# A nanobody against nitrogen regulatory protein P-II

The target is nitrogen regulatory protein P-II from Rhodospirillaceae: MANLYPEKLITIITTSMLEERLVRVFHERGTSGYTIVPARGAGSRGEQTGMDFDANILVKVVLPADRMDPVLGDLKRLIGQGHHLTIYVGDVAVIRPEKFTKPFGA

The starting nanobody, numbered sequentially along its chain, is: DVQLVESGGGLVQPGGSLRLSCAYSGSGFRVLALDWYRQAPGKERELVAGIERFLYASADSTNYADSVKGRFTISRDSAKNTVYLQMNSLKPEDTAVYYCNAFVERGGVIQAYWGQGTQVTVSS

The two are predicted to dock like this:
Amino acid sequence: MANLYPEKLITIITTSMLEERLVRVFHERGTSGYTIVPARGAGSRGEQTGMDFDANILVKVVLPADRMDPVLGDLKRLIGQGHHLTIYVGDVAVIRPEKFTKPFGA
Amino acid sequence: DVQLVESGGGLVQPGGSLRLSCAYSGSGFRVLALDWYRQAPGKERELVAGIERFLYASADSTNYADSVKGRFTISRDSAKNTVYLQMNSLKPEDTAVYYCNAFVERGGVIQAYWGQGTQVTVSS
Repeated sequence: MANLYPEKLITIITTSMLEERLVRVFHERGTSGYTIVPARGAGSRGEQTGMDFDANILVKVVLPADRMDPVLGDLKRLIGQGHHLTIYVGDVAVIRPEKFTKPFGA
Repeated sequence: DVQLVESGGGLVQPGGSLRLSCAYSGSGFRVLALDWYRQAPGKERELVAGIERFLYASADSTNYADSVKGRFTISRDSAKNTVYLQMNSLKPEDTAVYYCNAFVERGGVIQAYWGQGTQVTVSS
């Protein structure tokens, strides 16, 4: 049976104009990895005013638990600058095939 | 829905004090952070003070703009769902509209909400 290693997942829906800023956040905070895709949709607040619908991105970033709060702080700072971000937080398990290599030792 | 209501603004002489309140209401959420911003005419909105307790924090953490350190104090009364900004030794340059901004979590979704603002005028 494969071993499951817990990590955190942050999903961000925002403007493509923030892509480089977000990548810098992920790099500076030491996240495990991220994926950025073009996206369409509406958040819990409905359609965003002043944003080109086609310019939205969906970002998924996987990170250790101790990186969650620093990253959330950086995202809050972007919101304070007037940007609209919708942020989903959750848990994921990363599958590693360690049952074939070691009976112990994380 | 999350609703934020600022209050406590007004006209005060230099050296005076005011206490701003940001009351939040609604159901099914928790406030991870609440910041006070201010905006003077012709200027960009700026952070004044914040109080936060993110997902893994064990206690509230506060921060202040350098221009208000030692004069302003932010605090939270969770029983009243209210965050306060105590503003002492007020100066004319503190004149602005003050906004609260809440960083709110509900069912794993985090969004920000802004209040309507309250005017603070420091003038003789």

All structures, and all verdicts on whether a change strengthens or weakens binding, are computed rather than measured.

## CDR2 and the target's helical face

The first design makes the change L55→Y in CDR2. With it, the target is predicted to find the nanobody a tighter partner. Leucine lies against target L72 and V89, while its backbone hydrogen-bonds to D69. Tyrosine keeps these contacts and also reaches target M68, so the larger ring probably covers more nonpolar surface. Nearby, binder Y56 gains contact with target A65, and binder A57 loses its backbone bond to D69. This design becomes the template, on which changes are made until another betters it.

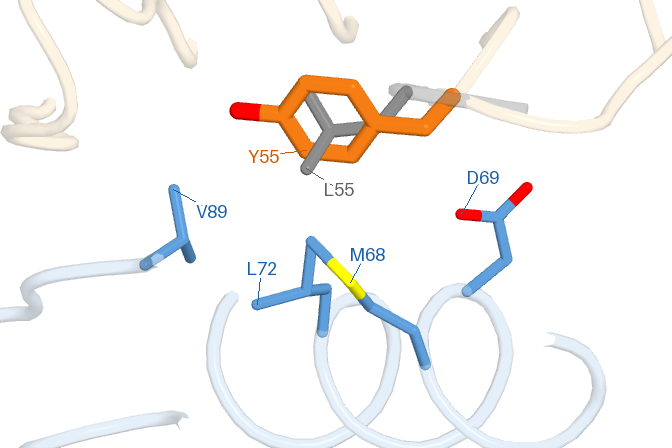
L55→Y beside target M68, D69, L72 and V89, with the old side chain gray, the new one orange and target residues blue. Dashes in these pictures mark polar contacts in a single prediction; some don't hold up in repeat predictions, and the text doesn't count them.

Combining F103→G, G108→S and I110→Y in CDR3 yields a binder expected to grip far less firmly than the template. In the template, F103 rests on target K76 and I79, G108 pairs its backbone with target V89, and I110 sits among target L72, I87 and V89. The variant has no reliable pose. Removing one ring and crowding in another could both contribute.

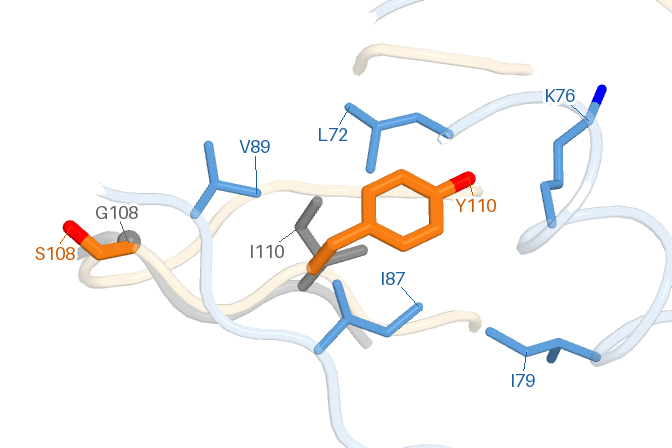
I110→Y and G108→S with target L72, K76, I79, I87 and V89.

The design with F29→L and A33→S in CDR1 and A112→G in CDR3 is predicted to be affinity-enhancing. Binder position 29 has no steady contact before or after, while 33 and 112 now only graze their target partners, K76 and I79. Binder F103 gains target L72, binder Q111 hydrogen-bonds to target T86, and binder F54 leaves K76. These shifts do not clearly explain the gain. All three changes enter the template.

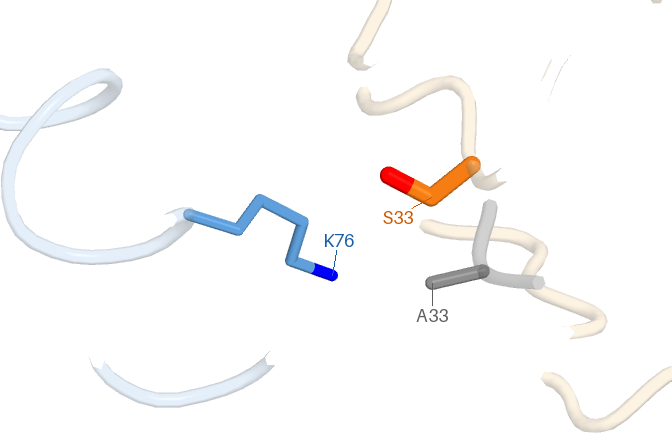
A33→S beside target K76.

If S33→D and D35→F in CDR1 are introduced with Y55→N, the target is expected to find a much looser partner. Binder D35 forms a salt bridge with target K76 that phenylalanine cannot make, and asparagine lacks the ring that covers target M68 and L72. The new aspartate at 33 apparently cannot compensate, although no dependable structure emerges.

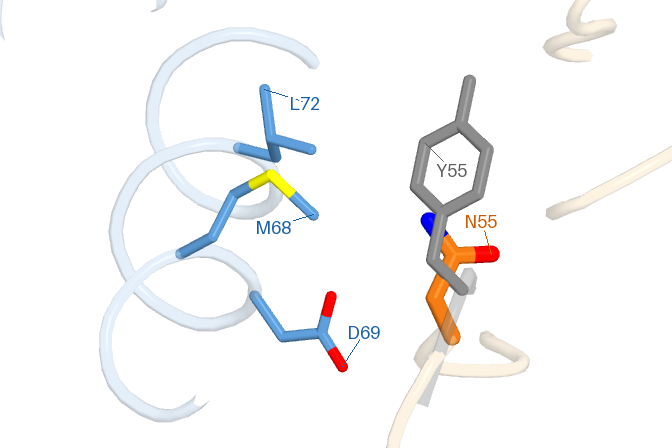
Y55→N with target M68, D69 and L72.

Y55→I alone yields a binder predicted to hold the target less firmly. Isoleucine keeps the backbone bond to target D69 and the contact with L72 but, like the original leucine, misses M68. This supports the idea that tyrosine's advantage is its reach, and Y55 stays.

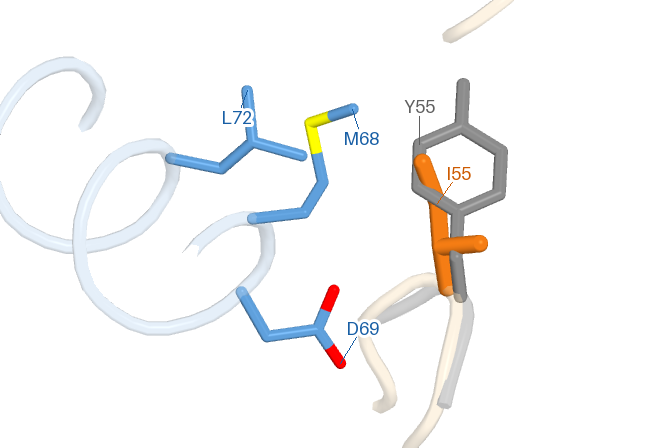
Y55→I with target M68, D69 and L72.

## Around target L72 and K76

The set D35→E, Y56→W and F103→L is computed to be strongly affinity-lowering. Glutamate preserves the salt bridge to target K76. Tryptophan, in CDR2, gains target D66 but gives up M68 and tyrosine's hydrogen bond to K8. Leucine touches only K76, where phenylalanine also spans target L72, I79 and I87. Lost hydrophobic packing is a plausible cause, though no change is isolated.

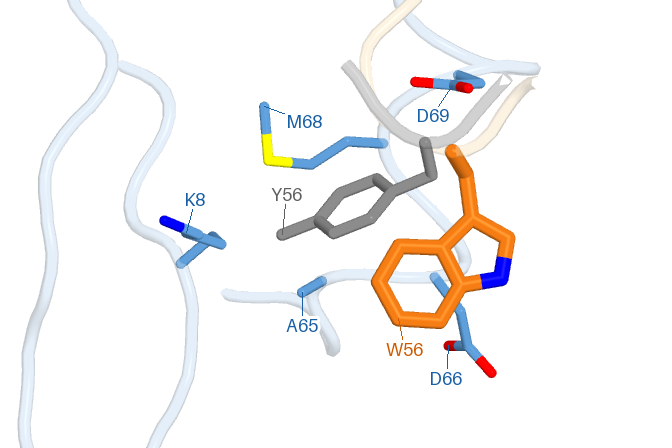
Y56→W among target K8, A65, D66, M68 and D69.

With D35→E, F54→N and F103→L, the target is predicted to find the binder a far looser partner. In the template, F54 of CDR2 lies along target D69, L72 and G73, and F103 also meets L72. Removing both rings may leave that leucine poorly covered, but the variant's placement is too uncertain to tell.

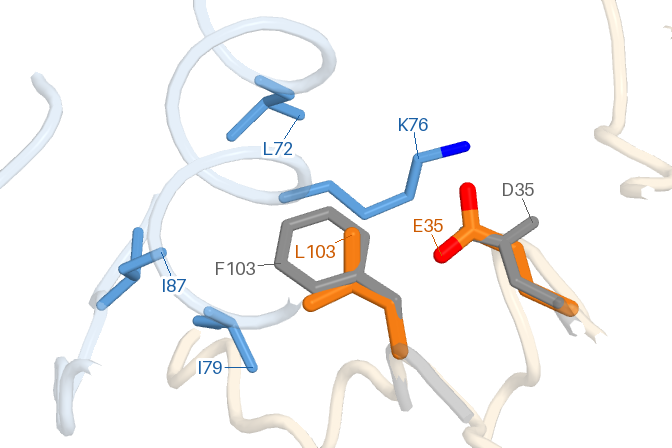
F103→L and D35→E, laid onto the template's pose, with target L72, K76, I79 and I87.

F54→M, with E105→L and N in place of glycine at 108 (G108→N) in CDR3, yields a binder modelled to grip more firmly. Flexible methionine keeps target D69 and L72 while releasing G73. Binder N108 retains the backbone bond to target V89, and position 105 makes no steady contact in either form. Elsewhere, binder S33 now hydrogen-bonds to target K76, and binder Y55 touches V89. The loops may settle better, but the credit cannot be divided. All three changes join the template.

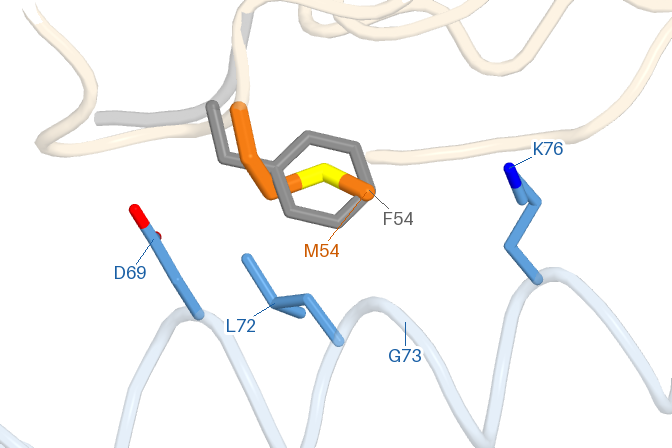
F54→M with target D69, L72, G73 and K76.

The design carrying E52→L and A57→L in CDR2, plus F103→L, is predicted to lower affinity sharply. It has no trustworthy pose. Binder E52 supplies another salt bridge to target K76, which leucine cannot replace, and the ring at 103 is again gone. Binder A57 bonds to target D69 through its backbone, so its side chain's part is unclear.

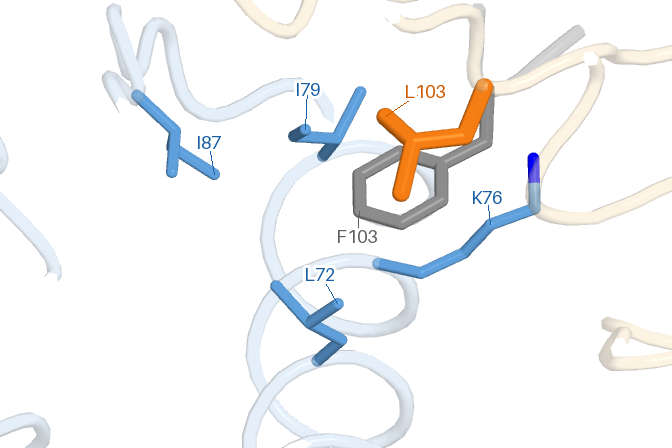
F103→L with target L72, K76, I79 and I87.

If Y55→D is made alone, the target is expected to find a much weaker partner. No convincing complex forms in the model. Aspartate would put a negative charge where the ring covers target M68, L72 and V89, close to acidic D69, so both burial and repulsion probably count against it.

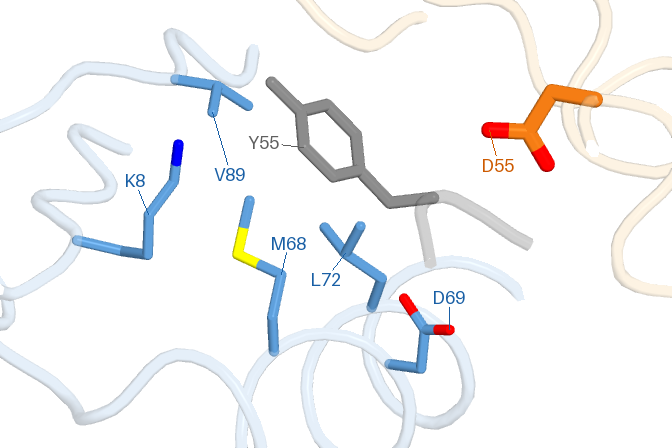
Y55→D, laid onto the template's pose, with target K8, M68, D69, L72 and V89.

D35→N yields a binder predicted to grip far less firmly, with no settled position on the target. Asparagine has nearly the shape of aspartate and can still hydrogen-bond, but it is neutral. This single change suggests that the charge facing target K76 is what matters.

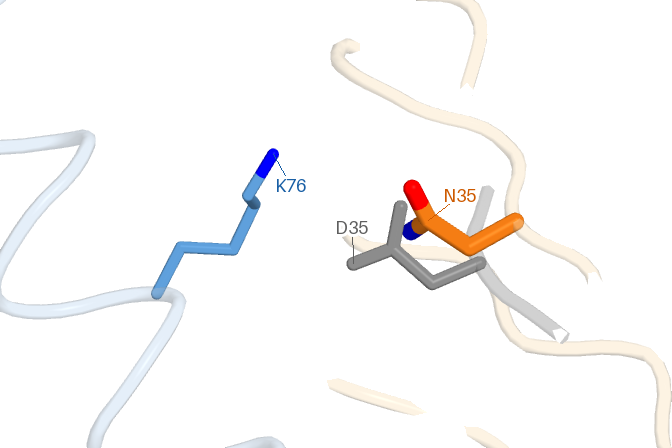
D35→N beside target K76.

Together, D35→G, M54→I and G112→Q are computed to reduce affinity greatly. Without a reliable structure, the lost salt bridge to target K76 is the readiest explanation. Branched isoleucine against target D69 and L72, or a long glutamine where glycine skims target I79, may add strain.

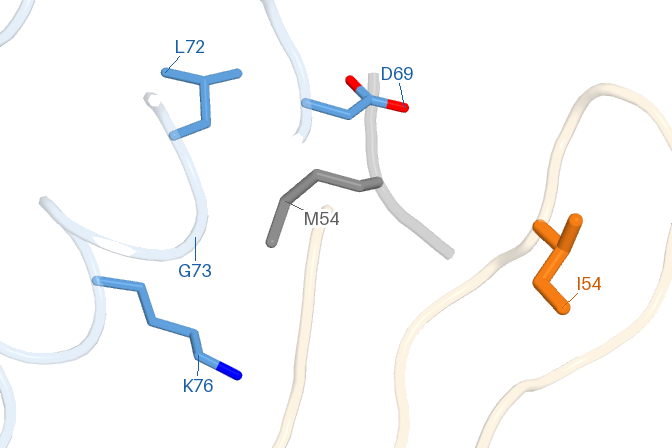
M54→I, laid onto the template's pose, with target D69, L72, G73 and K76.

## CDR3 and the target's strand

With E52→N, N108→G and Q111→G, the target is predicted to find a looser partner. The backbone bond from 108 to target V89 survives, as it needs no side chain. Binder N52 loses the salt bridge to target K76, and G111 gives up the hydrogen bond and packing with target T86, merely brushing I79 and L85. Either loss could explain the decline.

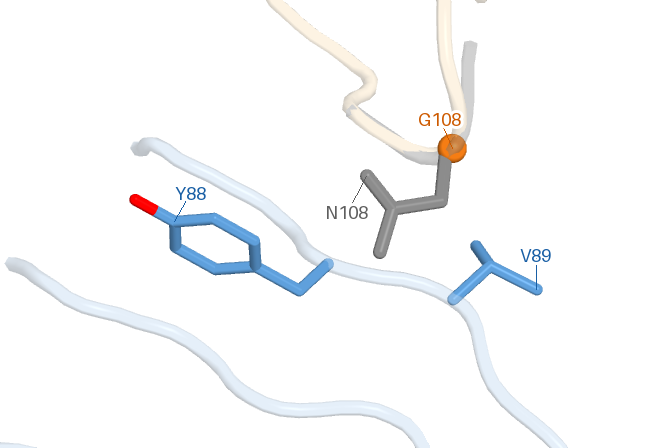
N108→G beside target Y88 and V89.

Y55→R, I110→S and G112→Y yield a binder expected to hold much less firmly. The model cannot place it with confidence. Charged arginine and small, polar serine replace side chains that both cover target L72 and V89, while tyrosine adds bulk near target I79. All are plausible mismatches for this nonpolar surface.

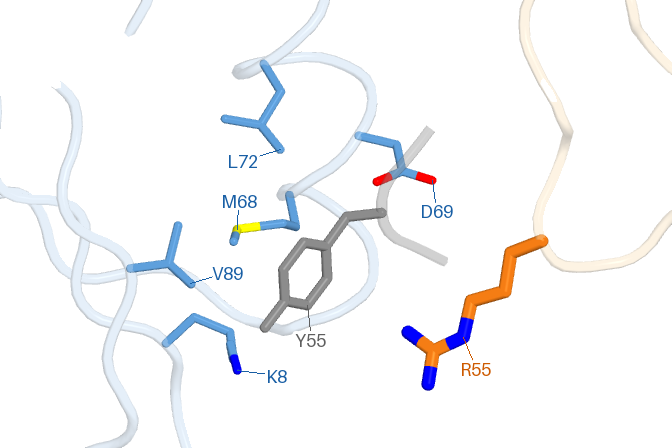
Y55→R, laid onto the template's pose, with target K8, M68, D69, L72 and V89.

F103→G on its own is predicted to be severely affinity-lowering. The phenylalanine bridges L72, K76 and I79 on the target's helix and I87 on its strand. Glycine gives no dependable pose, probably because it leaves a hollow in the middle of the interface.

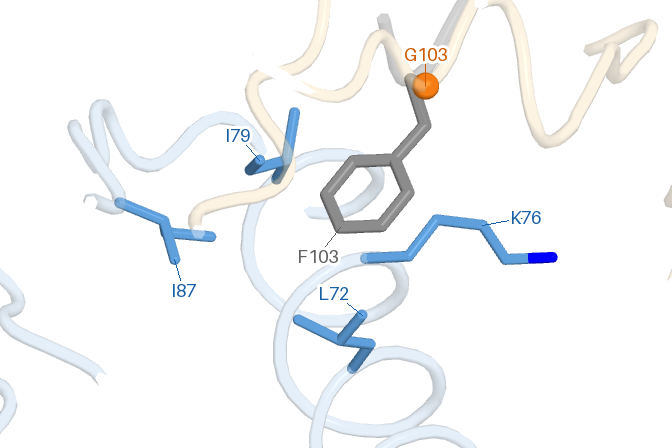
F103→G, laid onto the template's pose, with target L72, K76, I79 and I87.

If D35→Y, Y55→Q and I110→Y are built in, the target is expected to find a far looser partner. The charge facing target K76 and the ring over M68 both disappear, and tyrosine may be too large for isoleucine's place between target L72 and I87. The pose is uncertain, and the causes cannot be separated.

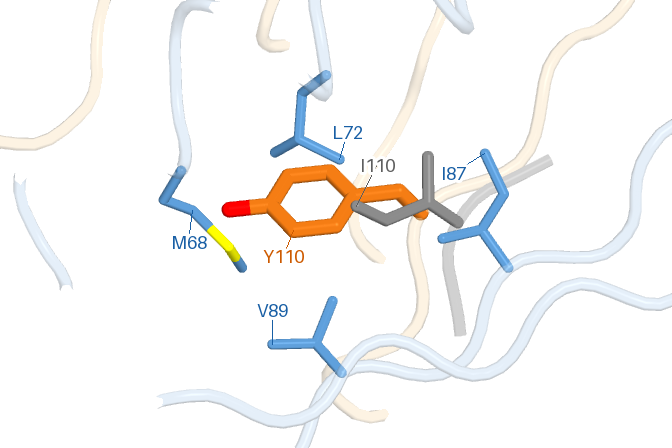
I110→Y, laid onto the template's pose, with target M68, L72, I87 and V89.

Y56→L, F103→Y and I110→L yield a binder with a much weaker predicted grip. Binder L56 trades target M68 for K8. Y103 hydrogen-bonds to the backbone of target G80 but leaves L72 and I87. L110 keeps its backbone bond and packing with target I87, yet loses L72 and V89. Even these conservative changes seem to uncover the hydrophobic centre, at a cost the new hydrogen bond does not repay.

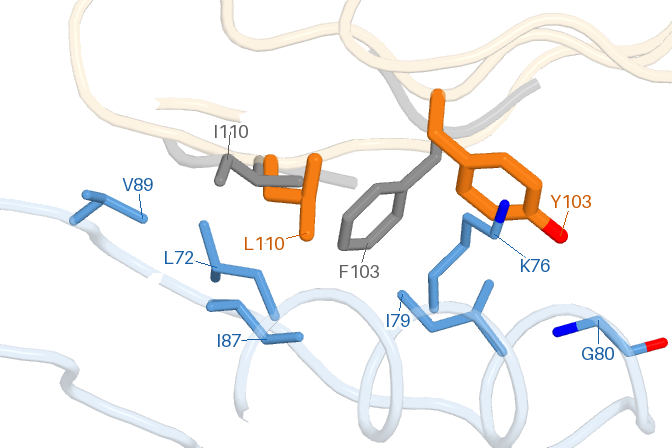
I110→L and F103→Y with target L72, K76, I79, G80, I87 and V89.

The combination D35→Y, N108→I and I110→L is computed to lower affinity steeply, and gives no credible pose. Losing the salt bridge to target K76 may be enough. The other changes could also disturb the backbone pairing of CDR3 with target I87 and V89.

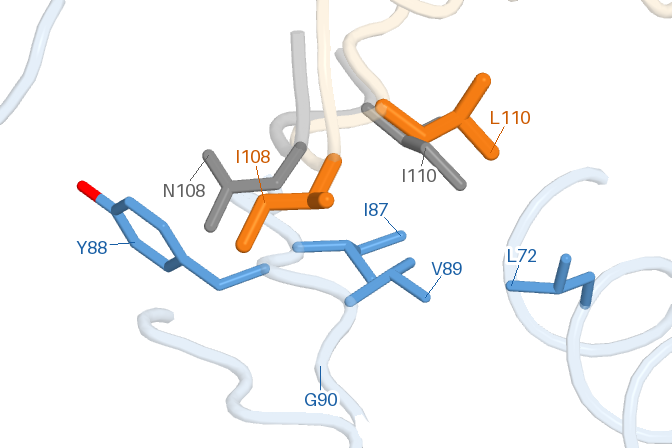
I110→L and N108→I, laid onto the template's pose, with target L72, I87, Y88, V89 and G90.

With I110→N alone, the target is predicted to find the nanobody a far looser partner. No bound arrangement is clearly favored. Asparagine could in principle keep the backbone bond to target I87, so the likely problem is its polar amide amid target L72, I87 and V89.

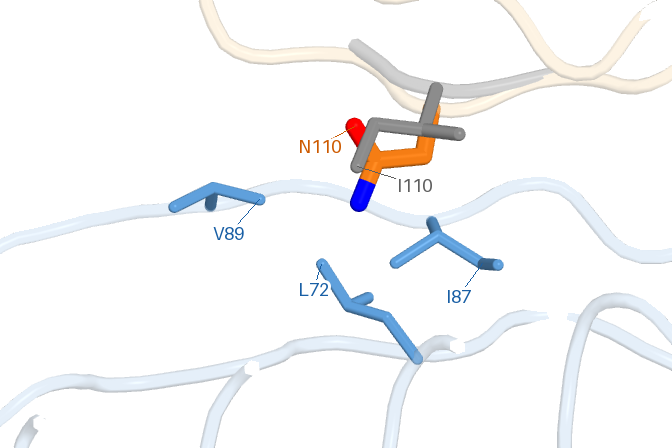
I110→N, laid onto the template's pose, with target L72, I87 and V89.

## The interface as a whole

The best design is the template carrying F29→L, A33→S, F54→M, L55→Y, E105→L, G108→N and A112→G. Its interface is confidently modelled, and it is predicted to bind far better than the starting nanobody.

Its sequence is: DVQLVESGGGLVQPGGSLRLSCAYSGSGLRVLSLDWYRQAPGKERELVAGIERMYYASADSTNYADSVKGRFTISRDSAKNTVYLQMNSLKPEDTAVYYCNAFVLRGNVIQGYWGQGTQVTVSS

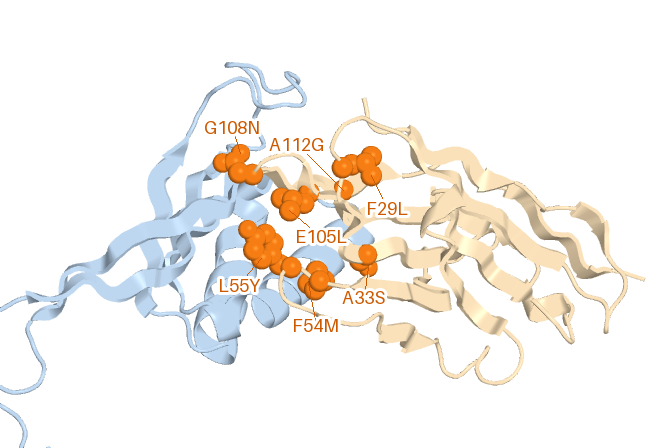
The final complex, with the target pale blue, the binder pale orange and side chains that differ from the start as orange spheres.

The predictions favor a binder that surrounds target K76 with acidic side chains. The evidence is clearest for D35, with E52 adding a salt bridge and S33 a hydrogen bond. They also favor close hydrophobic cover of target L72 and its neighbors: tyrosine at binder position 55 to reach M68, phenylalanine at 103 to span helix and strand, and isoleucine at 110 against I87 and V89.

Around this centre, binder M54 and Y56 lie along the helical face, the backbones of 108 and 110 pair with the target's strand, and Q111 bonds to target T86, though none of these contributions is tested alone. The changes to avoid are neutralizing position 35, shortening 55 or making it acidic, stripping the ring from 103, and placing a polar side chain at 110.